Target, a death-on-curing family toxin from a type II toxin-antitoxin system of Actinomycetes: MTPNVLIMINSVVLGGSAEIRDAGLLAAAATRPDAVLAGQDAYPTIEQKAAAVLHSVVRTRPFVRGNKATGWIACRMMLRCHRKRPSLSTAEAYDLIDELVTVDMSVAELVAAMKITDR

Starting binder, a 125-residue nanobody (VHH): QLQLQESGPGLVKPSETLSLTCTVSGGSISWILYEWGWIRQPPGKGLEWIGHIVIVIGTNYNPSLENRVTISVDTSKNQFSLKLSSVTAADTAVYYCARDSILRDSGSDLDYEYRGQGTLVTVSS

Co-folded model of the target and the binder:
């Protein structure tokens, strides 16, 4: 995931130019999947990598608006590229993203809640 | 009216490279929310997923084919392509190009929203 891909997704979500609020938070959200701690990937699976992007975009809000939709689409794009999908209805997905905004949910808890399956 | 049209040689010799192009009309290949895929059906067998590209992320290939397959995009021609190297008679099949939305809730790698009519490629001496 790159900052430019997140910018492009936000532009699609807004139907116009992307609206960056904080470039540092944007860069941090985009690079989070590749984080290494003590020589180990912090997020070794594609499920964890995709959830990490969603988690950062929703909670740190690098865009002025459209953070929820931008984060969700980025997550689904990463999973889809690896033939995976969340097993959630539209209503369940909305409820999960709202919960991510309001509750201290870890990346691991977010992965579990998405019920990710093969396509 | 989105249309996908496969084109390329219908006959390929063993050990050579199969090369197909999918021409997209009635829509742009550049939209970042689309997946562009190739599937095939050998005679008398079921459909087999070959691979796909999500243009801004990258490609993913069927593990059984991944060392022989390349999918690429030419946005200037509104086309994407399949190359399959070192073919054998087992690669004889009807080949389809396809498009899906990454947001569509599909049930399998073979479940594409849009699919071309298909083109038969025969591998024969």
């Amino acid at each position: 995931m790159t900052p430019n891909v997140l910018i492009m997704i936000n532009s699609v979500v807004l139907g116009g130019s992307a609206e960056i609020r904080d470039a540092g938070l944007l860069a941090a959200a985009a690079t989070r999947p590749d984080a290494v701690l003590a020589g180990q990937d912090a997020y070794p699976t594609i499920e964890q990598k995709a959830a990490a992007v969603l988690h950062s975009v929703v909670r740190t809000r690098p865009f002025v608006r459209g953070n929820k939709a931008t984060g969700w689409i980025a997550c689904r794009m990463m999973l889809r590229c690896h033939r995976k999908r969340p097993s959630l209805s539209t209503a369940e997905a909305y409820d999960l993203i709202d919960e991510l905004v309001t509750v201290d949910m870890s990346v691991a808890e977010l992965v579990a809640a998405m019920k990710i399956t093969d396509r | 009216q989105l249309q996908l049209q496969e084109s390329g040689p219908g006959l390929v010799k063993p050990s050579e490279t199969l090369s197909l192009t999918c021409t997209v009309s009635g829509g742009s290949i550049s939209w970042i929310l689309y997946e562009w895929g190739w599937i095939r059906q050998p005679p008398g067998k079921g459909l087999e997923w070959i691979g796909h590209i999500v243009i801004v992320i990258g490609t993913n290939y069927n593990p059984s084919l991944e060392n022989r397959v390349t999918i690429s995009v030419d946005t200037s021609k509104n086309q994407f392509s399949l190359k399959l190297s070192s073919v054998t008679a087992a690669d004889t099949a009807v080949y389809y190009c396809a498009r899906d939305s990454i947001l569509r809730d599909s049930g399998s790698d073979l479940d594409y929203e849009y699919r071309g009519q298909g083109t038969l490629v025969t591998v024969s001496s």

The site combined a largely nonpolar helical patch on the target (Val5, Met8, Ile9, Val12, Met77 and Cys81) with a group of arginines (Arg80, Arg83, Arg85 and Arg119). In the starting binder, CDR1 and CDR2 covered the patch, while Glu35 and the CDR3 residues Asp100, Asp105 and Asp109 formed salt bridges with the arginines.

All structures and binding effects described here came from computation rather than measurement. Numbering runs sequentially along each chain and follows no antibody scheme. Every substitution was made in the binder.

## Mutant 1

Asp109→Leu was predicted to be a large improvement in binding over the starting design and was carried forward. This CDR3 residue gave up its salt bridge with target Arg83 and instead lay against both Arg83 and Arg119. Binder Asn60 moved its hydrogen bond from the target's Cys81 backbone to Arg83, which also met binder Pro63. Arginine has a hydrocarbon stem beneath its charged tip, and packing around it appeared to be worth more here than pairing the charge.

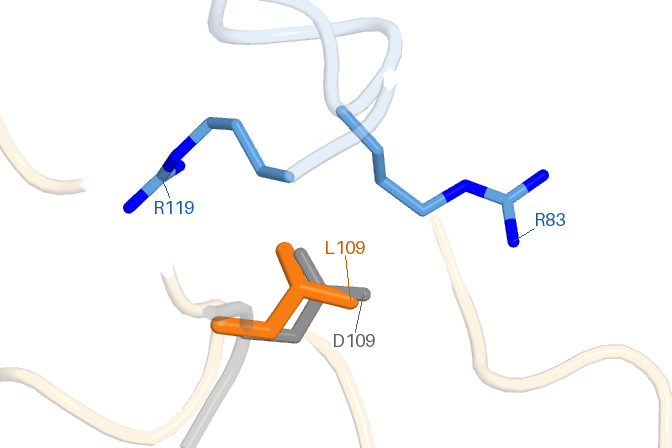
Asp109→Leu with target Arg83 and Arg119, showing the old side chain in gray, the new one in orange and target residues in blue. These views use one predicted model apiece and draw its polar contacts as dashes; the text follows the consensus of the predictions, so the two can differ.

## Mutant 2

Gly107→Ala made for an essentially unchanged binder in the predictions and was not retained. Alanine in CDR3 rested against target Arg85, which glycine had only grazed, but the added contact brought no evident benefit.

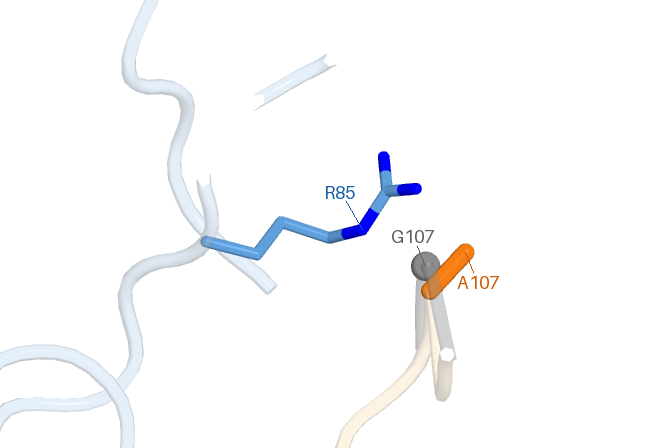
Gly107→Ala beside target Arg85.

## Mutant 3

Val54→Ile yielded a binder expected to grip the target more firmly than the best design so far, and it was kept. This CDR2 residue maintained its contacts with target Met77 and Cys81 and reached Arg80 as well. The extra carbon probably filled spare room where the nonpolar patch met the arginines.

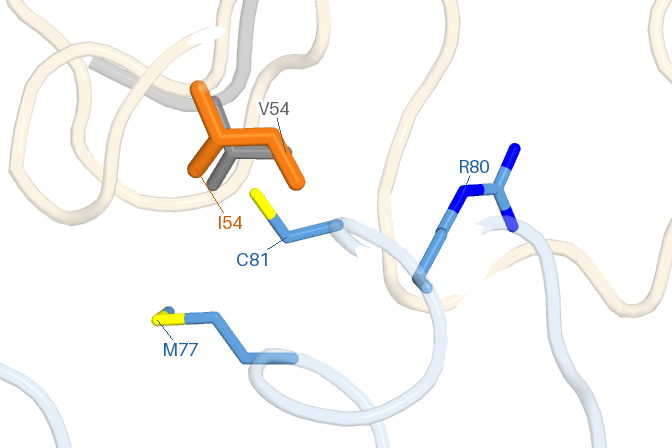
Val54→Ile with target Met77, Arg80 and Cys81.

## Mutant 4

Introducing Gly58→Tyr sharply lowered predicted binding, so glycine stayed. Tyrosine made fuller contact with target Cys81, but binder His52 lost both its packing and its hydrogen bond to that residue. The bulky ring may have displaced its CDR2 neighbors.

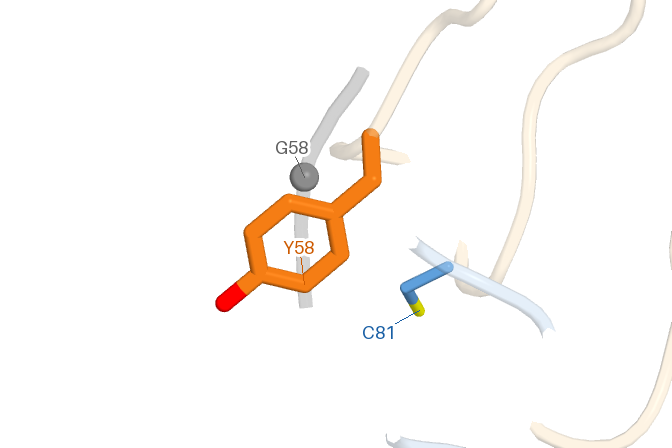
Gly58→Tyr beside target Cys81.

## Mutant 5

Ile57→Leu + Thr59→Ser + Gly107→Ala improved on the best design so far in computed binding, and all three were carried forward. Leu57 added target Met78 to the existing contacts with Met77 and Cys81. Ser59, like threonine before it, made no lasting target contact, and Ala107 again met target Arg85. Better coverage of the methionines was a plausible cause, particularly as Ala107 alone had been neutral, but the gain could not be assigned to one substitution.

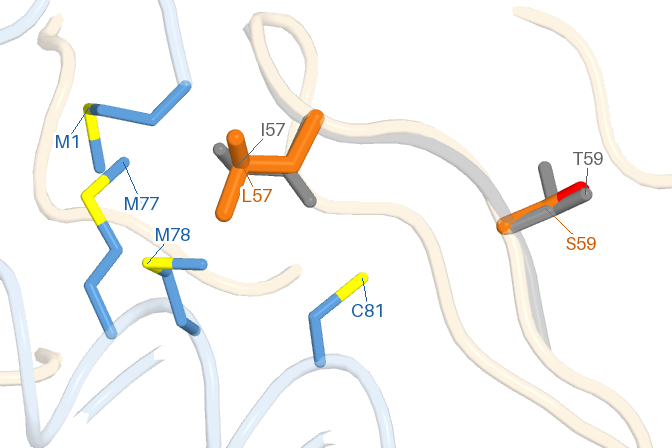
Ile57→Leu + Thr59→Ser with target Met1, Met77, Met78 and Cys81.

## Mutant 6

Leu57→Ala + Asp100→Glu + Arg104→Val made for a far worse predicted binder and was discarded. Glu100 preserved the salt bridge to target Arg80, and Val104 the backbone hydrogen bond to it. Ala57, however, fell short of target Met78 and Cys81, and binder His52 also parted from that cysteine. These losses suggested weakened CDR2 packing, although the substitutions were not tested separately.

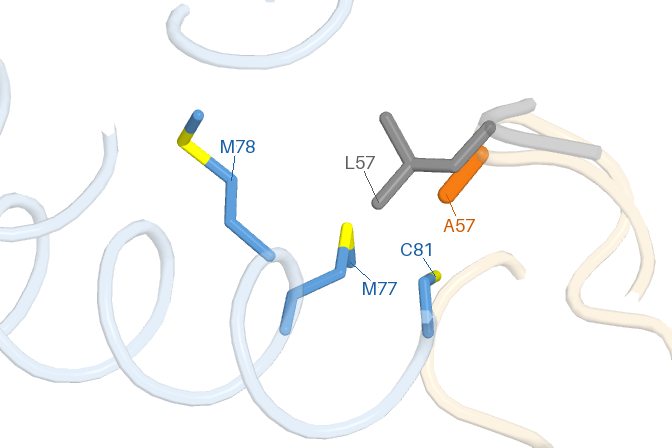
Leu57→Ala with target Met77, Met78 and Cys81.

## Mutant 7

Ile102→Trp yielded a binder modelled to hold the target far less firmly than the best design so far, and it was dropped. Isoleucine in CDR3 had nestled against target Met77 and Arg80, with a backbone hydrogen bond to Arg76. The tryptophan mutant could not be placed reliably, so crowding by the large ring remained a conjecture.

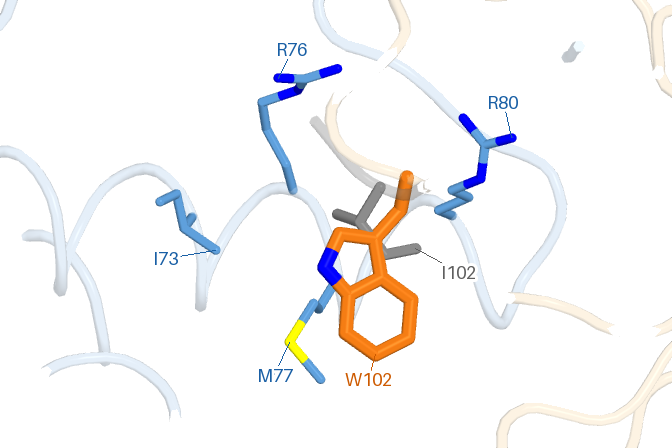
Ile102→Trp with target Ile73, Arg76, Met77 and Arg80.

## Mutant 8

Introducing Leu109→Asp lowered computed binding, and leucine was retained. The restored aspartate formed salt bridges with target Arg83 and Arg119, yet binder Asn60 and Pro63 both lost their hold on Arg83. As in mutant 1, the network accompanying leucine seemed to outweigh charge pairing.

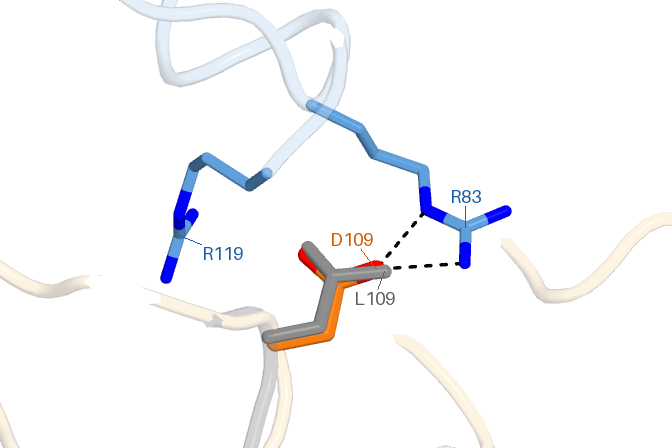
Leu109→Asp with target Arg83 and Arg119.

## Mutant 9

Asn60→Leu was a large step backward in predicted binding and was not kept. Leucine touched target Cys81, His82 and Arg83 but could not supply the amide's hydrogen bond to Arg83. Binder His52 also came away from target Cys81. Broader nonpolar contact apparently did not make up for these specific interactions.

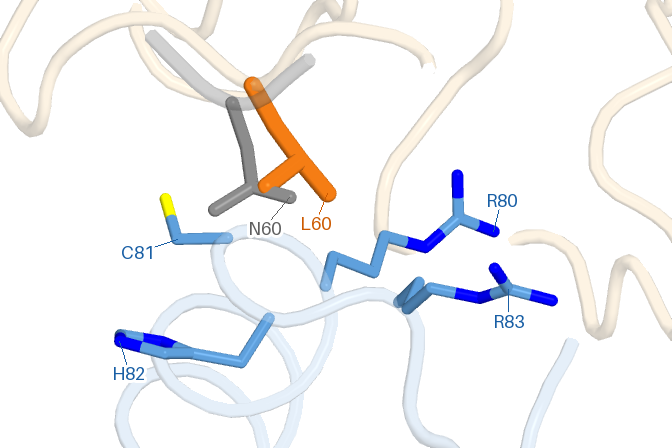
Asn60→Leu with target Arg80, Cys81, His82 and Arg83.

## Mutant 10

Val56→Tyr + Leu57→Lys + Ala107→Glu was computed to make a much poorer binder and was set aside. Position 56 shifted from target Val5 to Met8, Lys57 lost target Met78, and binder His52 left target Cys81. Glu107 lay against target Arg85 without forming a salt bridge. Bulk and charge on the nonpolar patch may both have been costly.

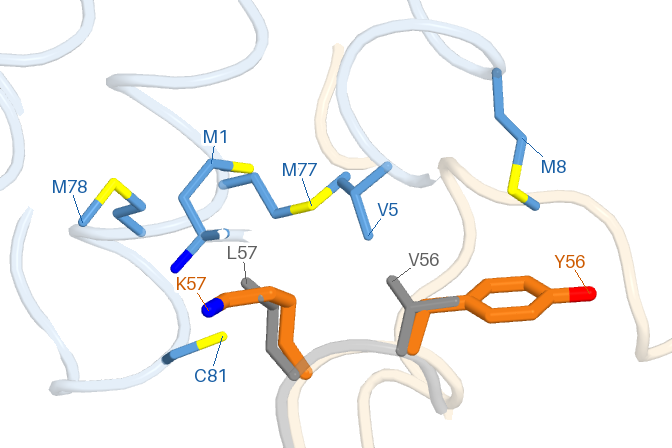
Val56→Tyr + Leu57→Lys with target Met1, Val5, Met8, Met77, Met78 and Cys81.

## Mutant 11

Leu57→Lys alone gave a weaker predicted grip than the best design so far and was rejected. Contact with target Met78 disappeared, and binder His52 and Ile54 both lost target Cys81. A charged amine probably suited this sulfur-rich, nonpolar surface poorly. The decline was smaller than in mutant 10, suggesting that the other substitutions there had added to the cost.

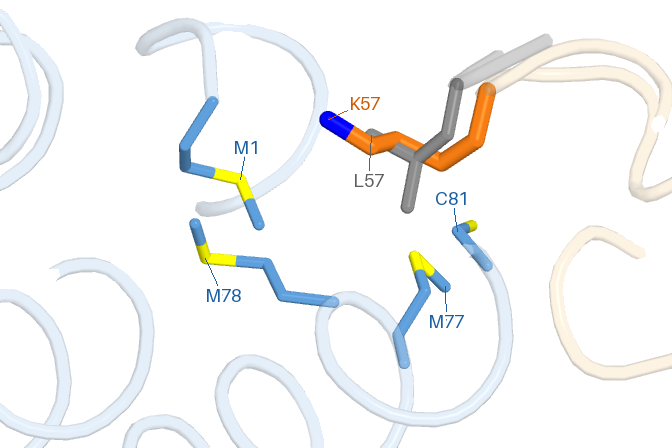
Leu57→Lys with target Met1, Met77, Met78 and Cys81.

## Mutant 12

Introducing Asp105→Asn + Ala107→Lys + Leu109→Pro reduced modelled binding, and none was retained. Neutral Asn105 forfeited the salt bridges to target Arg76 and Arg85, while Lys107 brought a positive side chain against Arg85. Pro109 kept contact with target Arg119 but not Arg83. Any of these CDR3 changes could have contributed.

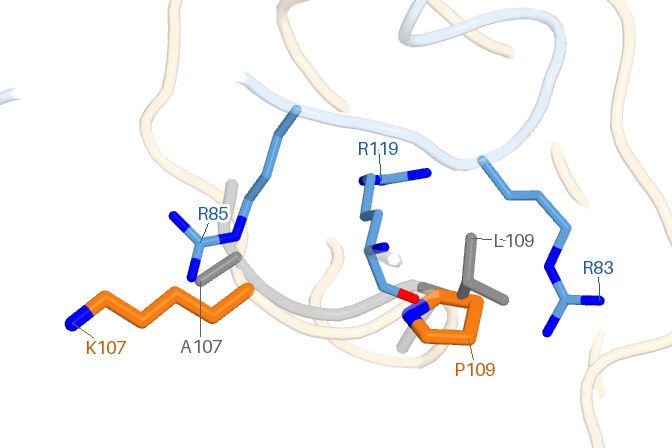
Ala107→Lys + Leu109→Pro with target Arg83, Arg85 and Arg119.

## Mutant 13

Ala107→Ile was neither a gain nor a loss in predicted binding, so alanine stayed. Both side chains rested on target Arg85, and the larger one found no new partner. The position appeared to tolerate added bulk without rewarding it.

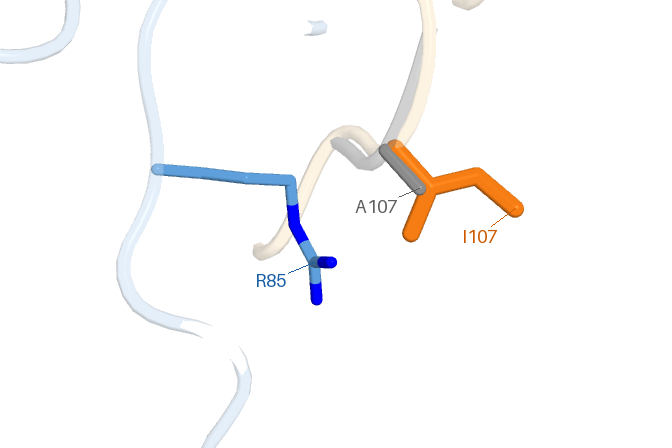
Ala107→Ile beside target Arg85.

## Mutant 14

Leu57→Trp made for a worse binder in the predictions and was not adopted. Tryptophan retained target Met77, Met78 and Cys81 and additionally reached Met1. The contacts did not explain the decline.

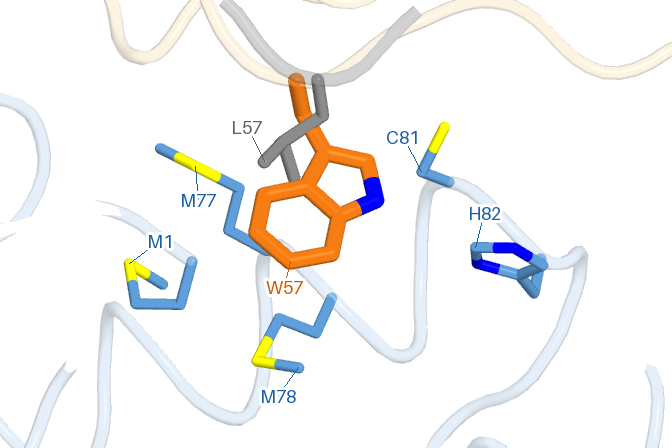
Leu57→Trp with target Met1, Met77, Met78, Cys81 and His82.

## Mutant 15

Ser106→Trp yielded a binder expected to grip far less firmly than the best design so far, and serine was kept. Serine had hydrogen-bonded to target Arg119 through both its backbone and its hydroxyl, whereas tryptophan only leaned on Arg80 and Arg119. Binder Ala107 also lost target Arg85. This part of CDR3 probably depended on a small polar anchor.

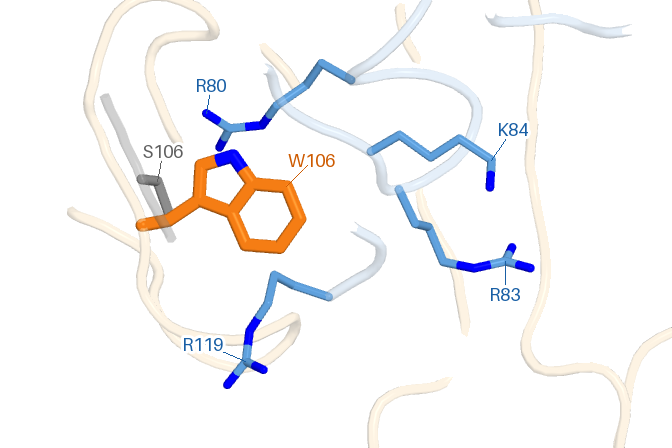
Ser106→Trp with target Arg80, Arg83, Lys84 and Arg119.

## Mutant 16

Introducing Leu109→Pro alone lowered predicted binding, and the mutant was discarded. Proline touched target Arg119 but not Arg83, and binder Ile102 lost its backbone hydrogen bond to target Arg76. The compact ring may have lacked reach or constrained the loop. Because mutant 12 had declined comparably, it did not establish a cost for its other two substitutions.

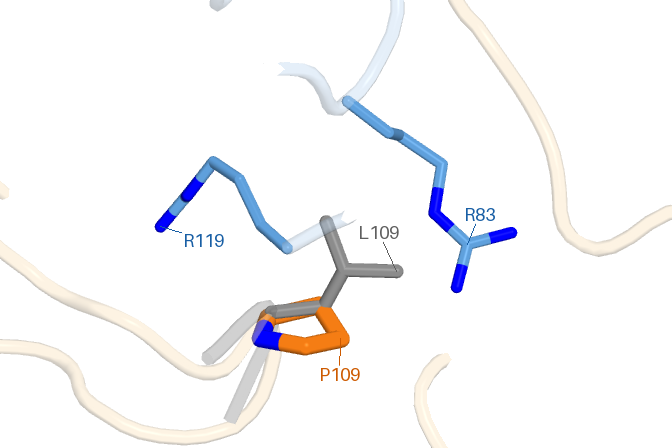
Leu109→Pro with target Arg83 and Arg119.

## Mutant 17

Val56→Glu + Asp105→Val + Leu109→Gln was a major step backward in computed binding and was not carried forward. Glu56 set a charged side chain against target Val5, and Val105 lost the salt bridges to target Arg76 and Arg85. Gln109 still met target Arg83 and Arg119, but binder Asn60 no longer hydrogen-bonded to Arg83. The individual costs were unresolved.

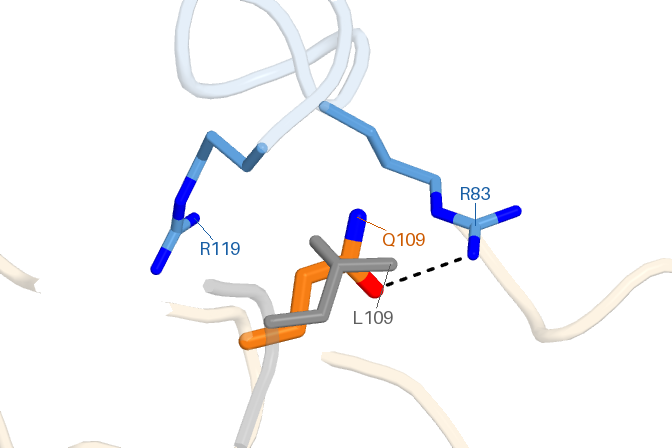
Leu109→Gln with target Arg83 and Arg119.

## Final design and target preferences

The best design overall was mutant 5, predicted to bind far better than the starting nanobody. It carried Val54→Ile + Ile57→Leu + Thr59→Ser + Gly107→Ala + Asp109→Leu, and its interface was modelled with confidence.

Final sequence: QLQLQESGPGLVKPSETLSLTCTVSGGSISWILYEWGWIRQPPGKGLEWIGHIIIVLGSNYNPSLENRVTISVDTSKNQFSLKLSSVTAADTAVYYCARDSILRDSASLLDYEYRGQGTLVTVSS

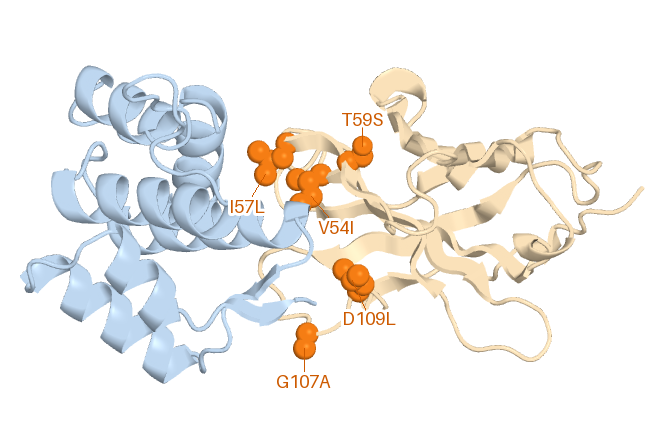
The final complex, with the target in pale blue, the binder in pale orange and side chains that differ from the start as orange spheres.

The predictions favored medium-sized aliphatic side chains at four binder positions: Leu109 against target Arg83 and Arg119, Ile54 against Arg80 and Cys81, Leu57 against Met77, Met78 and Cys81, and Ile102 against Met77 and Arg80. They also favored small polar residues that hydrogen-bonded to target arginines, namely binder Asn60 and Ser106. Every mutant that separated binder His52 from target Cys81 fared worse. Binder Glu35, Asp100 and Asp105 supplied salt bridges, although none was tested alone, and position 107 accepted glycine, alanine or isoleucine.

The predictions disfavored large aromatic rings at binder positions 57, 58, 102 and 106, lysine at 57, leucine at 60, and aspartate or proline at 109. Despite the target's many arginines, an added salt bridge did not guarantee a gain. The favored binder combined well-fitted nonpolar packing with preserved hydrogen bonds to those arginines.